User: The target is a response regulator from Chitinophagaceae, possibly just one domain of it, and the binder is a 70-residue minibinder.

Target sequence: MNNELKILAVGYNEAIMEVILRLLNKQEGWSGKVALSRDAAESLFRSEPFDAVLLCAGVSKEEGQELRELFKQLHPQAKVIRHYGGGSGLLENEIRAAFEHNK

Starting design: SILLRFYLSLLENMRYNIPPAHAERIRREIRRIAAESENPAEDYVRLFEREIGFSPEDLDQLFRAWLASQ

Predicted complex (target, then binder):
Amino acid sequence: MNNELKILAVGYNEAIMEVILRLLNKQEGWSGKVALSRDAAESLFRSEPFDAVLLCAGVSKEEGQELRELFKQLHPQAKVIRHYGGGSGLLENEIRAAFEHNK
Amino acid sequence: SILLRFYLSLLENMRYNIPPAHAERIRREIRRIAAESENPAEDYVRLFEREIGFSPEDLDQLFRAWLASQ
Repeated sequence: MNNELKILAVGYNEAIMEVILRLLNKQEGWSGKVALSRDAAESLFRSEPFDAVLLCAGVSKEEGQELRELFKQLHPQAKVIRHYGGGSGLLENEIRAAFEHNK
Repeated sequence: SILLRFYLSLLENMRYNIPPAHAERIRREIRRIAAESENPAEDYVRLFEREIGFSPEDLDQLFRAWLASQ
């Protein structure tokens, strides 16, 4: 019934991103991957289809806007979401809200 | 103290993912806990779970990783 959501989490703190990855993969129907650098994020996004990108710890507002523009150019349908807070509770709501058929 | 350094570092790593005014309030609480609390370790955990949403288990994992990297 549910299609798997493929989510790329971009963040530059390895320990924080390990927490984020665990939480993403805990949700049924979601599959997460982590990019720990801008170059890794771009490379992964070009090599695999992702439904969503999370902008996490260490990604500045300016760099986040640059990544949003790049990813929109490559895959206009992918959702780019800035993650606020730690992990529990908010992460699921942020991702689900992005897919409520808003453009 | 080592816990003070850890929690200030964690907050700094989250700076783009927490509204600035909220982060400043949290920073002030971290320093108050360090200066005044009878049980700082427990108070830091309660603060971060309440204000940022890291569980105690997540914070323990983050602390152990941070400690290994020092």

How does this design sit on the target?

Advisor: Every structure and outcome here comes from prediction, with no binding measured. The binder's Tyr16 lies against the target's Gly58–Ser60 loop, with a backbone hydrogen bond to target Arg82. Binder Asn17 hydrogen-bonds to the backbone of target Leu55, His83 and Gly85, while binder Ile52, Gly53 and Phe54 follow the target's glycine-rich Gly85–Ser88 loop.

On a target helix, Ile16 meets binder Leu10, Met14 and Leu62, and Val19 meets binder Phe54, Asp58 and Leu62. Target Arg22 forms a salt bridge with binder Asp58 and a hydrogen bond with binder Gln61.

User: What does Leu10→Gln/Asn17→Gly/Ile52→Met/Gly53→Leu do to the binder?

Advisor: It is predicted to be severely damaging, with no reliable docking. Glycine cannot make Asn17's side-chain hydrogen bonds, and glutamine puts a polar group where Leu10 met target Ile16. Either could matter, as could the substitutions beside the target's glycine-rich loop.

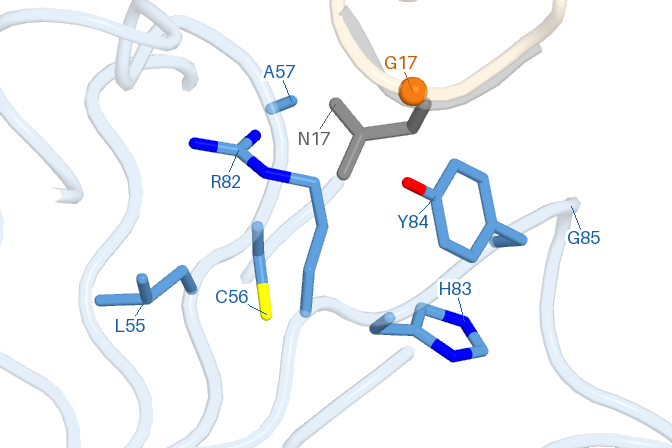
Asn17→Gly laid onto the earlier pose near target Leu55, His83 and Gly85, with the old side chain gray, the new orange and target residues blue. In every panel, a dashed line is a polar contact in that particular model; the text follows the consensus of the predictions, so the two can differ.

User: And Ser37→Ala/Glu38→Pro/Phe54→Tyr?

Advisor: This variant ranks worse. Binder positions 37 and 38 make no steady target contact before or after. Tyr54 keeps target Gly86 but loses Val19, and binder Gly53 loses its backbone-to-backbone hydrogen bond with target Ser88.

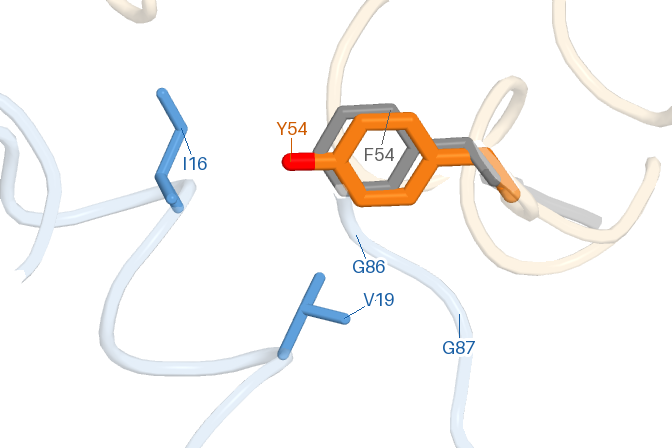
Phe54→Tyr beside target Val19 and Gly86.

User: How does Met14→Leu/Glu51→Asp/Gln61→Leu fare?

Advisor: It is a better predicted binder and becomes the current lead. The contacts don't explain why: Leu14 only grazes target Ile16 and Ala57, Leu61 gives up the hydrogen bond to target Arg22, and position 51 has no steady contact either way.

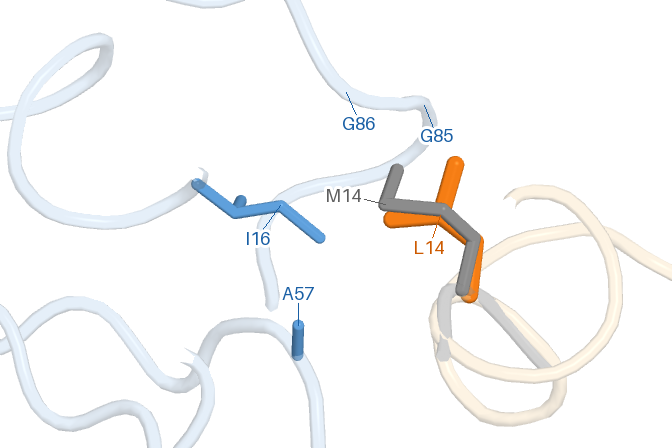
Met14→Leu among target Ile16, Ala57 and Gly85.

User: What about Phe54→Tyr alone?

Advisor: It is expected to hurt. The binder's loop residue again keeps target Gly86 and loses Val19. In this setting, the added hydroxyl seems to cost a hydrophobic contact without earning a hydrogen bond.

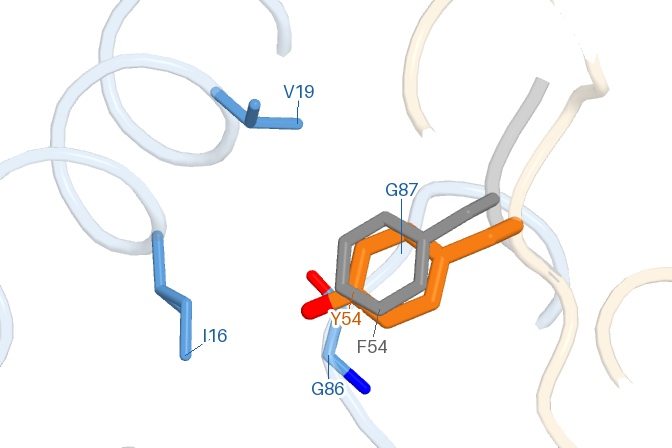
Phe54→Tyr with target Ile16, Val19 and Gly86.

User: What happens with Asp58→Pro?

Advisor: It is predicted to destabilize the complex greatly, leaving no dependable pose. Binder Asp58, in the fourth helix, rests against target Val19 and pairs with Arg22. Proline removes the charge and may also distort the helix.

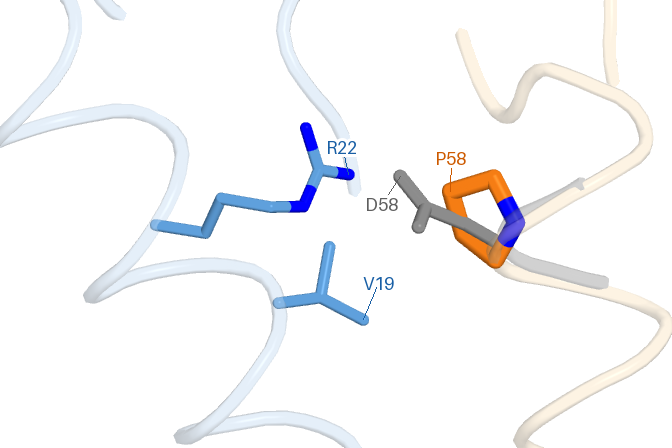
Asp58→Pro laid onto the earlier pose beside target Val19 and Arg22.

User: How about Asn13→Gln/Asn17→Arg/Phe54→Leu?

Advisor: That ranks far worse, and its placement is uncertain. Arginine is probably too long to reproduce Asn17's bonds to the target backbone, and leucine offers less surface than Phe54 to target Val19 and Gly86. No substitution is isolated, though.

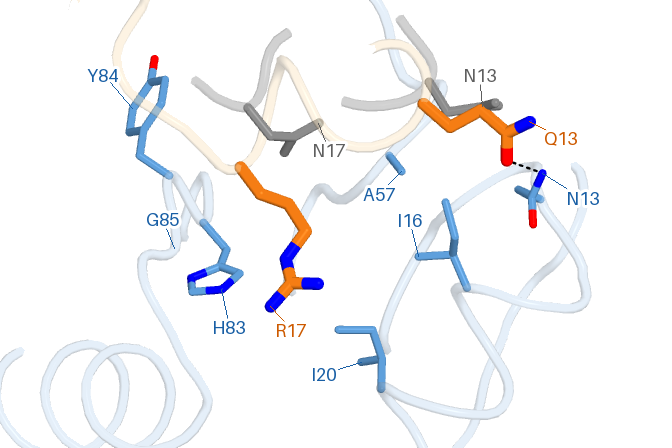
Asn17→Arg and Asn13→Gln near target Asn13, His83 and Gly85.

User: And Asn13→Gln/Tyr16→Asp/Asn17→Gln/Pro19→Ser?

Advisor: It is a much poorer predicted binder, with no trustworthy docking. The binder's loop loses the ring that lay along target Gly58–Ser60, along with a rigid proline. Glutamine keeps Asn17's amide but may carry it too far.

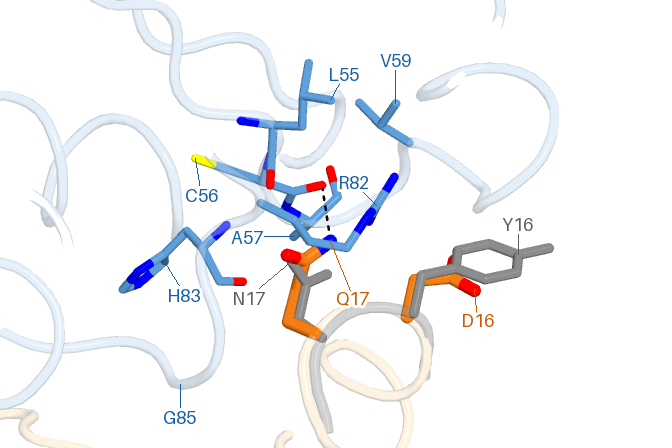
Asn17→Gln and Tyr16→Asp near target Leu55, Val59 and His83.

User: What comes of Asn13→Gln/Leu14→Tyr/Tyr16→Asp/Glu38→Pro?

Advisor: It is expected to hurt badly. Tyr14 gains packing against target Ile16, Ala57, Gly85 and Gly86, and Gln13 keeps the hydrogen bond to target Asn13. But Asp16 only brushes target Val59–Lys61 and Arg82, and binder Asn17 loses target Cys56. Losing the Tyr16 ring plausibly outweighs the gains.

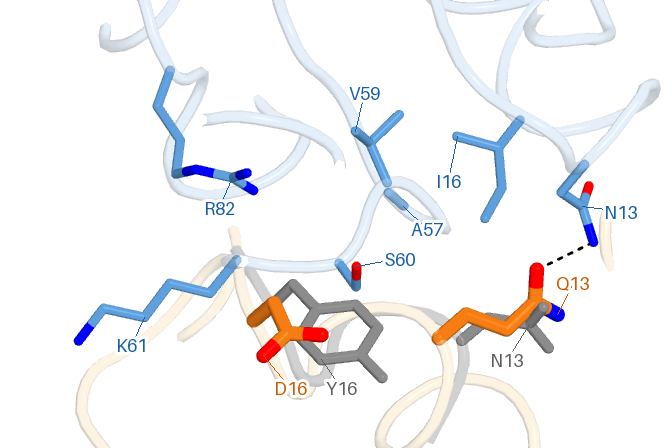
Tyr16→Asp and Asn13→Gln with target Asn13, Val59, Ser60 and Arg82.

User: What of Asn13→Met/Tyr16→Glu/Pro19→Lys/Asp58→Asn?

Advisor: The variant ranks far worse and finds no convincing pose. It removes the binder's amide facing target Asn13, its ring against target Val59 and its charge opposite target Arg22, so the blame cannot be apportioned.

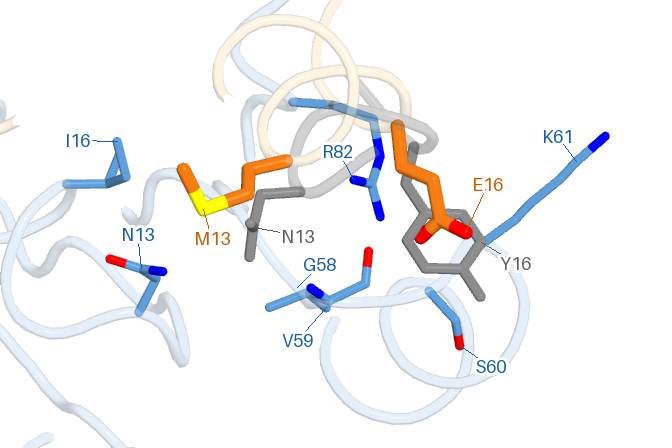
Tyr16→Glu and Asn13→Met near target Asn13, Val59 and Ser60.

User: And Pro19→Ser by itself?

Advisor: This is predicted to be highly damaging. Binder Pro19 only skims target Tyr84, and serine skims target Gly86 instead, which hardly explains the loss. Proline may hold the loop in the shape that presents binder Tyr16 and Asn17.

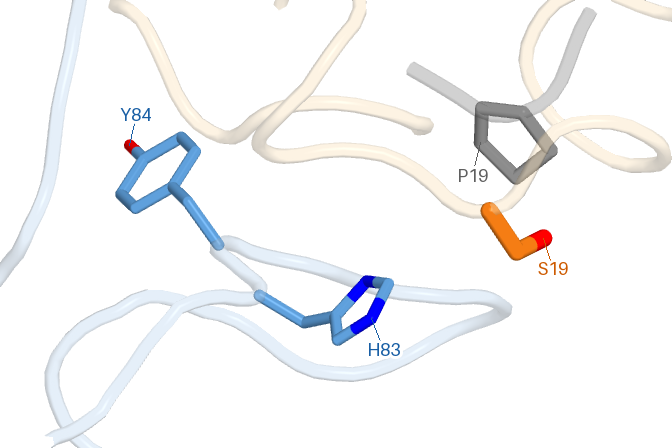
Pro19→Ser beside target His83 and Tyr84.

User: What does Ile18→His do?

Advisor: It makes a far poorer predicted binder. Both side chains lightly touch target Tyr84 and Gly85. Binder Leu14 gains target Ile16, while binder Ile52 loses target Gly85. A polar ring may unsettle this loop, though the contacts change only modestly.

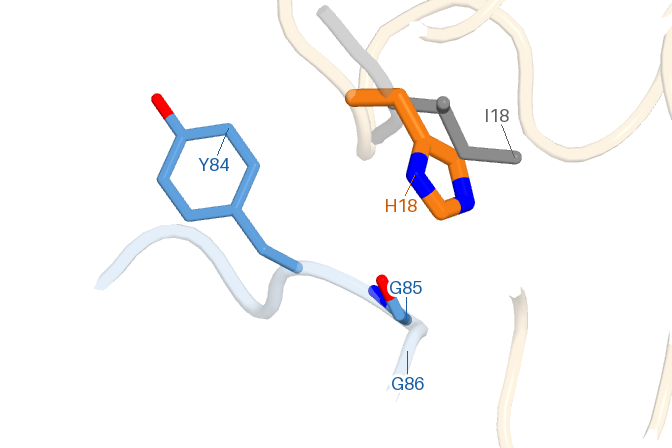
Ile18→His beside target Tyr84, Gly85 and Gly86.

User: How does Asn13→Gln do alone?

Advisor: It is predicted to be advantageous and joins the current lead. In the binder's first helix, glutamine keeps the hydrogen bond to target Asn13 but drops the packing against target Ile16. Its longer reach might suit that bond, though the contacts show no clear gain. The earlier losses that included it probably arose from the accompanying substitutions.

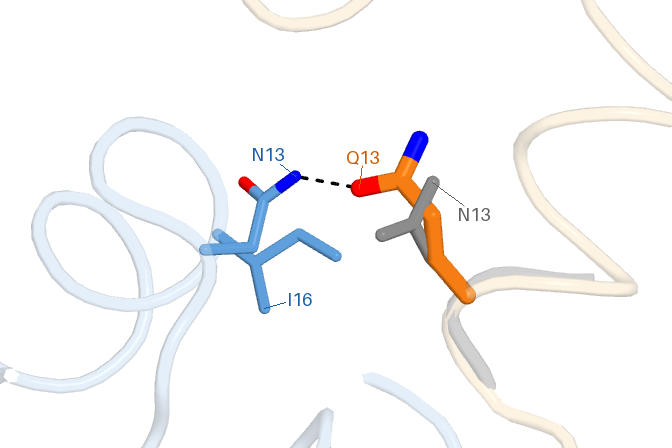
Asn13→Gln facing target Asn13 and Ile16.

User: What about Ile52→Phe?

Advisor: The prediction is strong destabilization, with no reliable pose. Binder Ile52, on the third helix, sits against target Gly85 and shares a backbone hydrogen bond with Gly86. A bulky ring may prevent such a close approach.

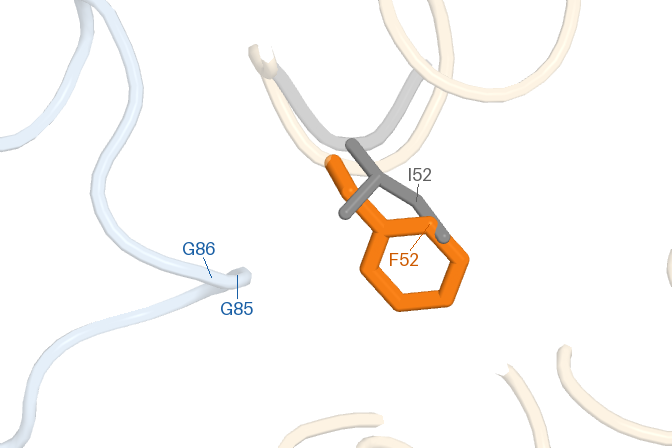
Ile52→Phe near target Gly85 and Gly86.

User: And Phe54→Tyr/Leu61→Gln/Ser69→Lys?

Advisor: It ranks worse than the current lead. Gln61 restores the hydrogen bond to target Arg22, but Tyr54 again loses target Val19, and Lys69 makes no steady contact. The restored bond apparently does not compensate.

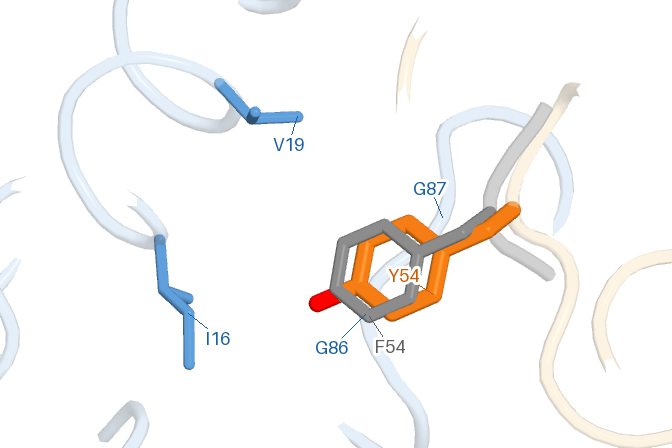
Phe54→Tyr near target Val19, Gly86 and Gly87.

User: What about Ile18→Val/Phe54→Tyr/Pro56→Lys/Ser69→Lys?

Advisor: This is expected to help, and all four substitutions enter the current lead. Val18 now sits firmly against target Tyr84. Tyr54 still lacks target Val19, but here it hydrogen-bonds to the backbone of target Gly86 and lies against Gly86 and Gly87. Lys56 has no steady contact, and Lys69 just reaches target Glu14.

Binder Leu14 and Asn17 gain packing with target Gly85, and binder Asp51 gains a backbone hydrogen bond to target Tyr84, while binder Ile52 loses its packing and hydrogen bond. The binder seems to reseat on the glycine-rich loop in a way that accommodates tyrosine, but no single substitution can be credited.

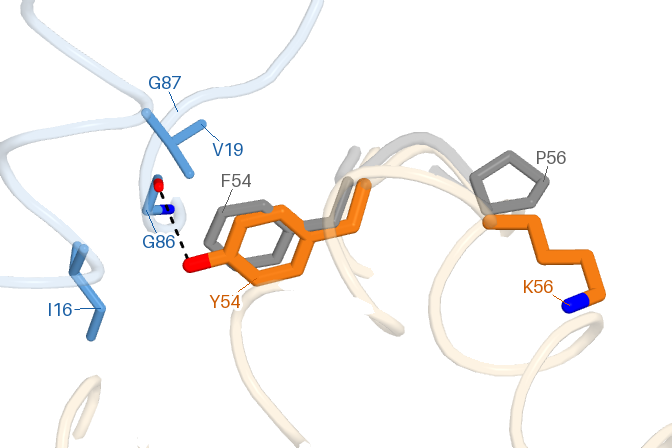
Phe54→Tyr and Pro56→Lys with target Val19, Gly86 and Gly87.

User: How does Leu14→Ala/Ile52→Val/Tyr54→His/Leu62→Ile fare?

Advisor: It is predicted to be very damaging, and the docking becomes uncertain. Smaller side chains at binder positions 14, 52 and 54 may loosen the fit along target Gly85–Gly87, while Ile62 reshapes the surface that met target Ala15 and Ile16.

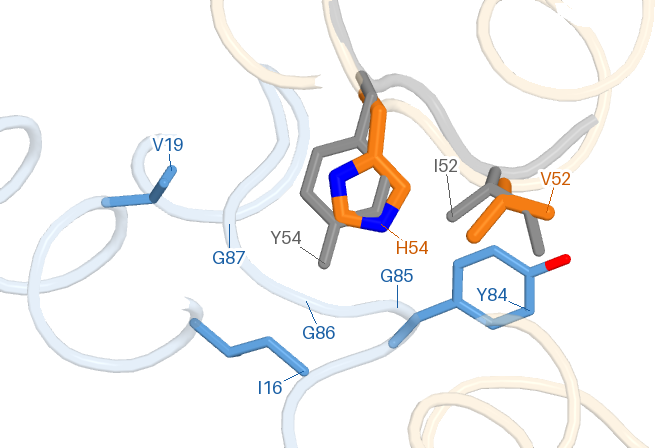
Tyr54→His and Ile52→Val laid onto the earlier pose near target Tyr84–Gly87.

User: And Leu14→Pro/Tyr16→Ile/Val18→Tyr/Tyr54→Asn?

Advisor: It ranks far worse, without a credible pose. The binder loses the rings facing target Gly58–Ser60 and Gly86–Gly87, gains bulk beside target Tyr84, and takes a proline into its first helix. Any of these could contribute.

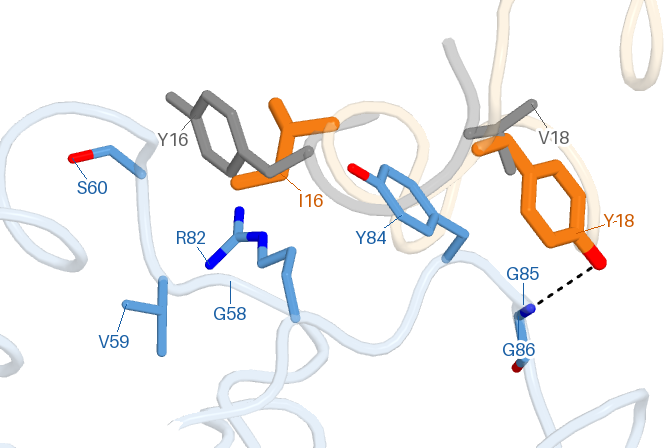
Tyr16→Ile and Val18→Tyr near target Val59, Ser60 and Tyr84.

User: What happens with Gln13→Glu/Ile52→Trp/Asp58→Asn?

Advisor: A much poorer predicted binder results, again with no dependable placement. Trp52 may crowd the target's glycine-rich loop, as phenylalanine seemed to. Asn58 cannot form a salt bridge with target Arg22, and Glu13 brings a charge to target Asn13.

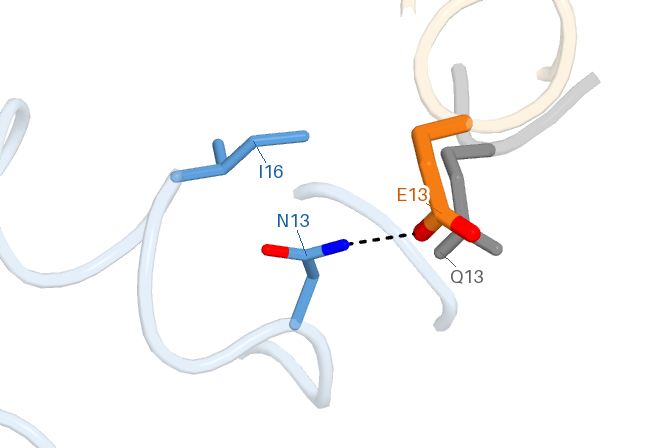
Gln13→Glu beside target Asn13 and Ile16.

User: What about Tyr16→Glu/Pro19→Ser/Tyr54→Phe/Leu61→Ala?

Advisor: It is expected to hurt greatly. Phe54 regains target Val19 but leaves Gly86 and Gly87, and binder Gln13 picks up target Ile16. Glu16 makes only glancing contacts, while Ser19 and Ala61 have no steady ones. Binder Val18 loses target Tyr84, and binder Leu14 and Asn17 lose their packing with target Gly85, suggesting that the binder's loop has loosened.

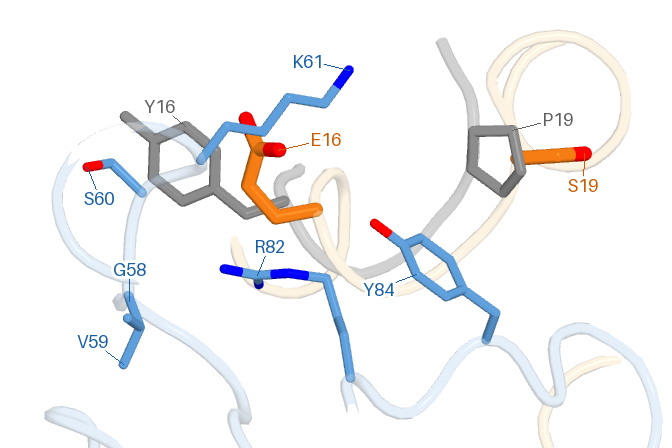
Tyr16→Glu and Pro19→Ser near target Val59, Arg82 and Tyr84.

User: Which design ranks best overall?

Advisor: The one carrying Asn13→Gln/Met14→Leu/Ile18→Val/Glu51→Asp/Phe54→Tyr/Pro56→Lys/Gln61→Leu/Ser69→Lys. It ranks far better than the start, and its interface is confidently predicted.

Final design: SILLRFYLSLLEQLRYNVPPAHAERIRREIRRIAAESENPAEDYVRLFERDIGYSKEDLDLLFRAWLAKQ

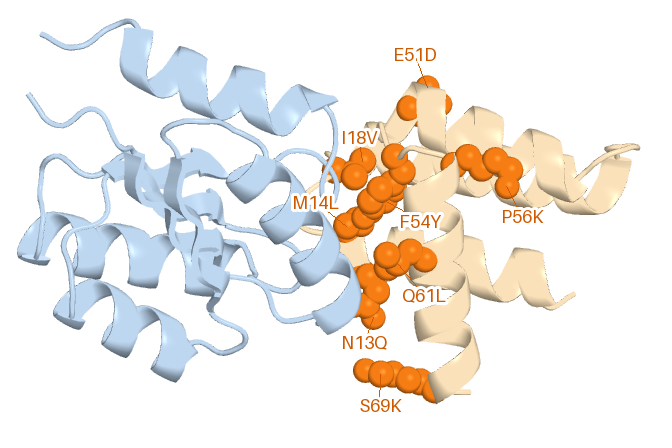
The whole final complex, with the target pale blue, the binder pale orange and side chains that differ from the start as orange spheres.

User: So what does this target want from a binder?

Advisor: The predictions favor a well-shaped loop at binder positions 16–19. Tyr16 supplies a ring against target Gly58–Ser60, and Asn17 a short amide for the backbone of target Leu55, Ala57 and His83. Every variant replacing either ranks far worse, although always with other substitutions. A compact hydrophobic residue at 18 and proline at 19 meet target Tyr84, which also hydrogen-bonds to binder His22.

Along the target's glycine-rich loop, they favor binder Leu14 and Ile52 with an aromatic residue at 54. Tyrosine there accompanies a gain only where it hydrogen-bonds to target Gly86; otherwise phenylalanine ranks better. On the target's helical side, the favored binder residues are Gln13 for target Asn13, acidic Asp58 for target Arg22, and hydrophobic Leu62 for target Ala15 and Ile16.

The clearest things to avoid, each predicted to be very damaging alone, are histidine at binder position 18, serine at 19, phenylalanine at 52 and proline at 58.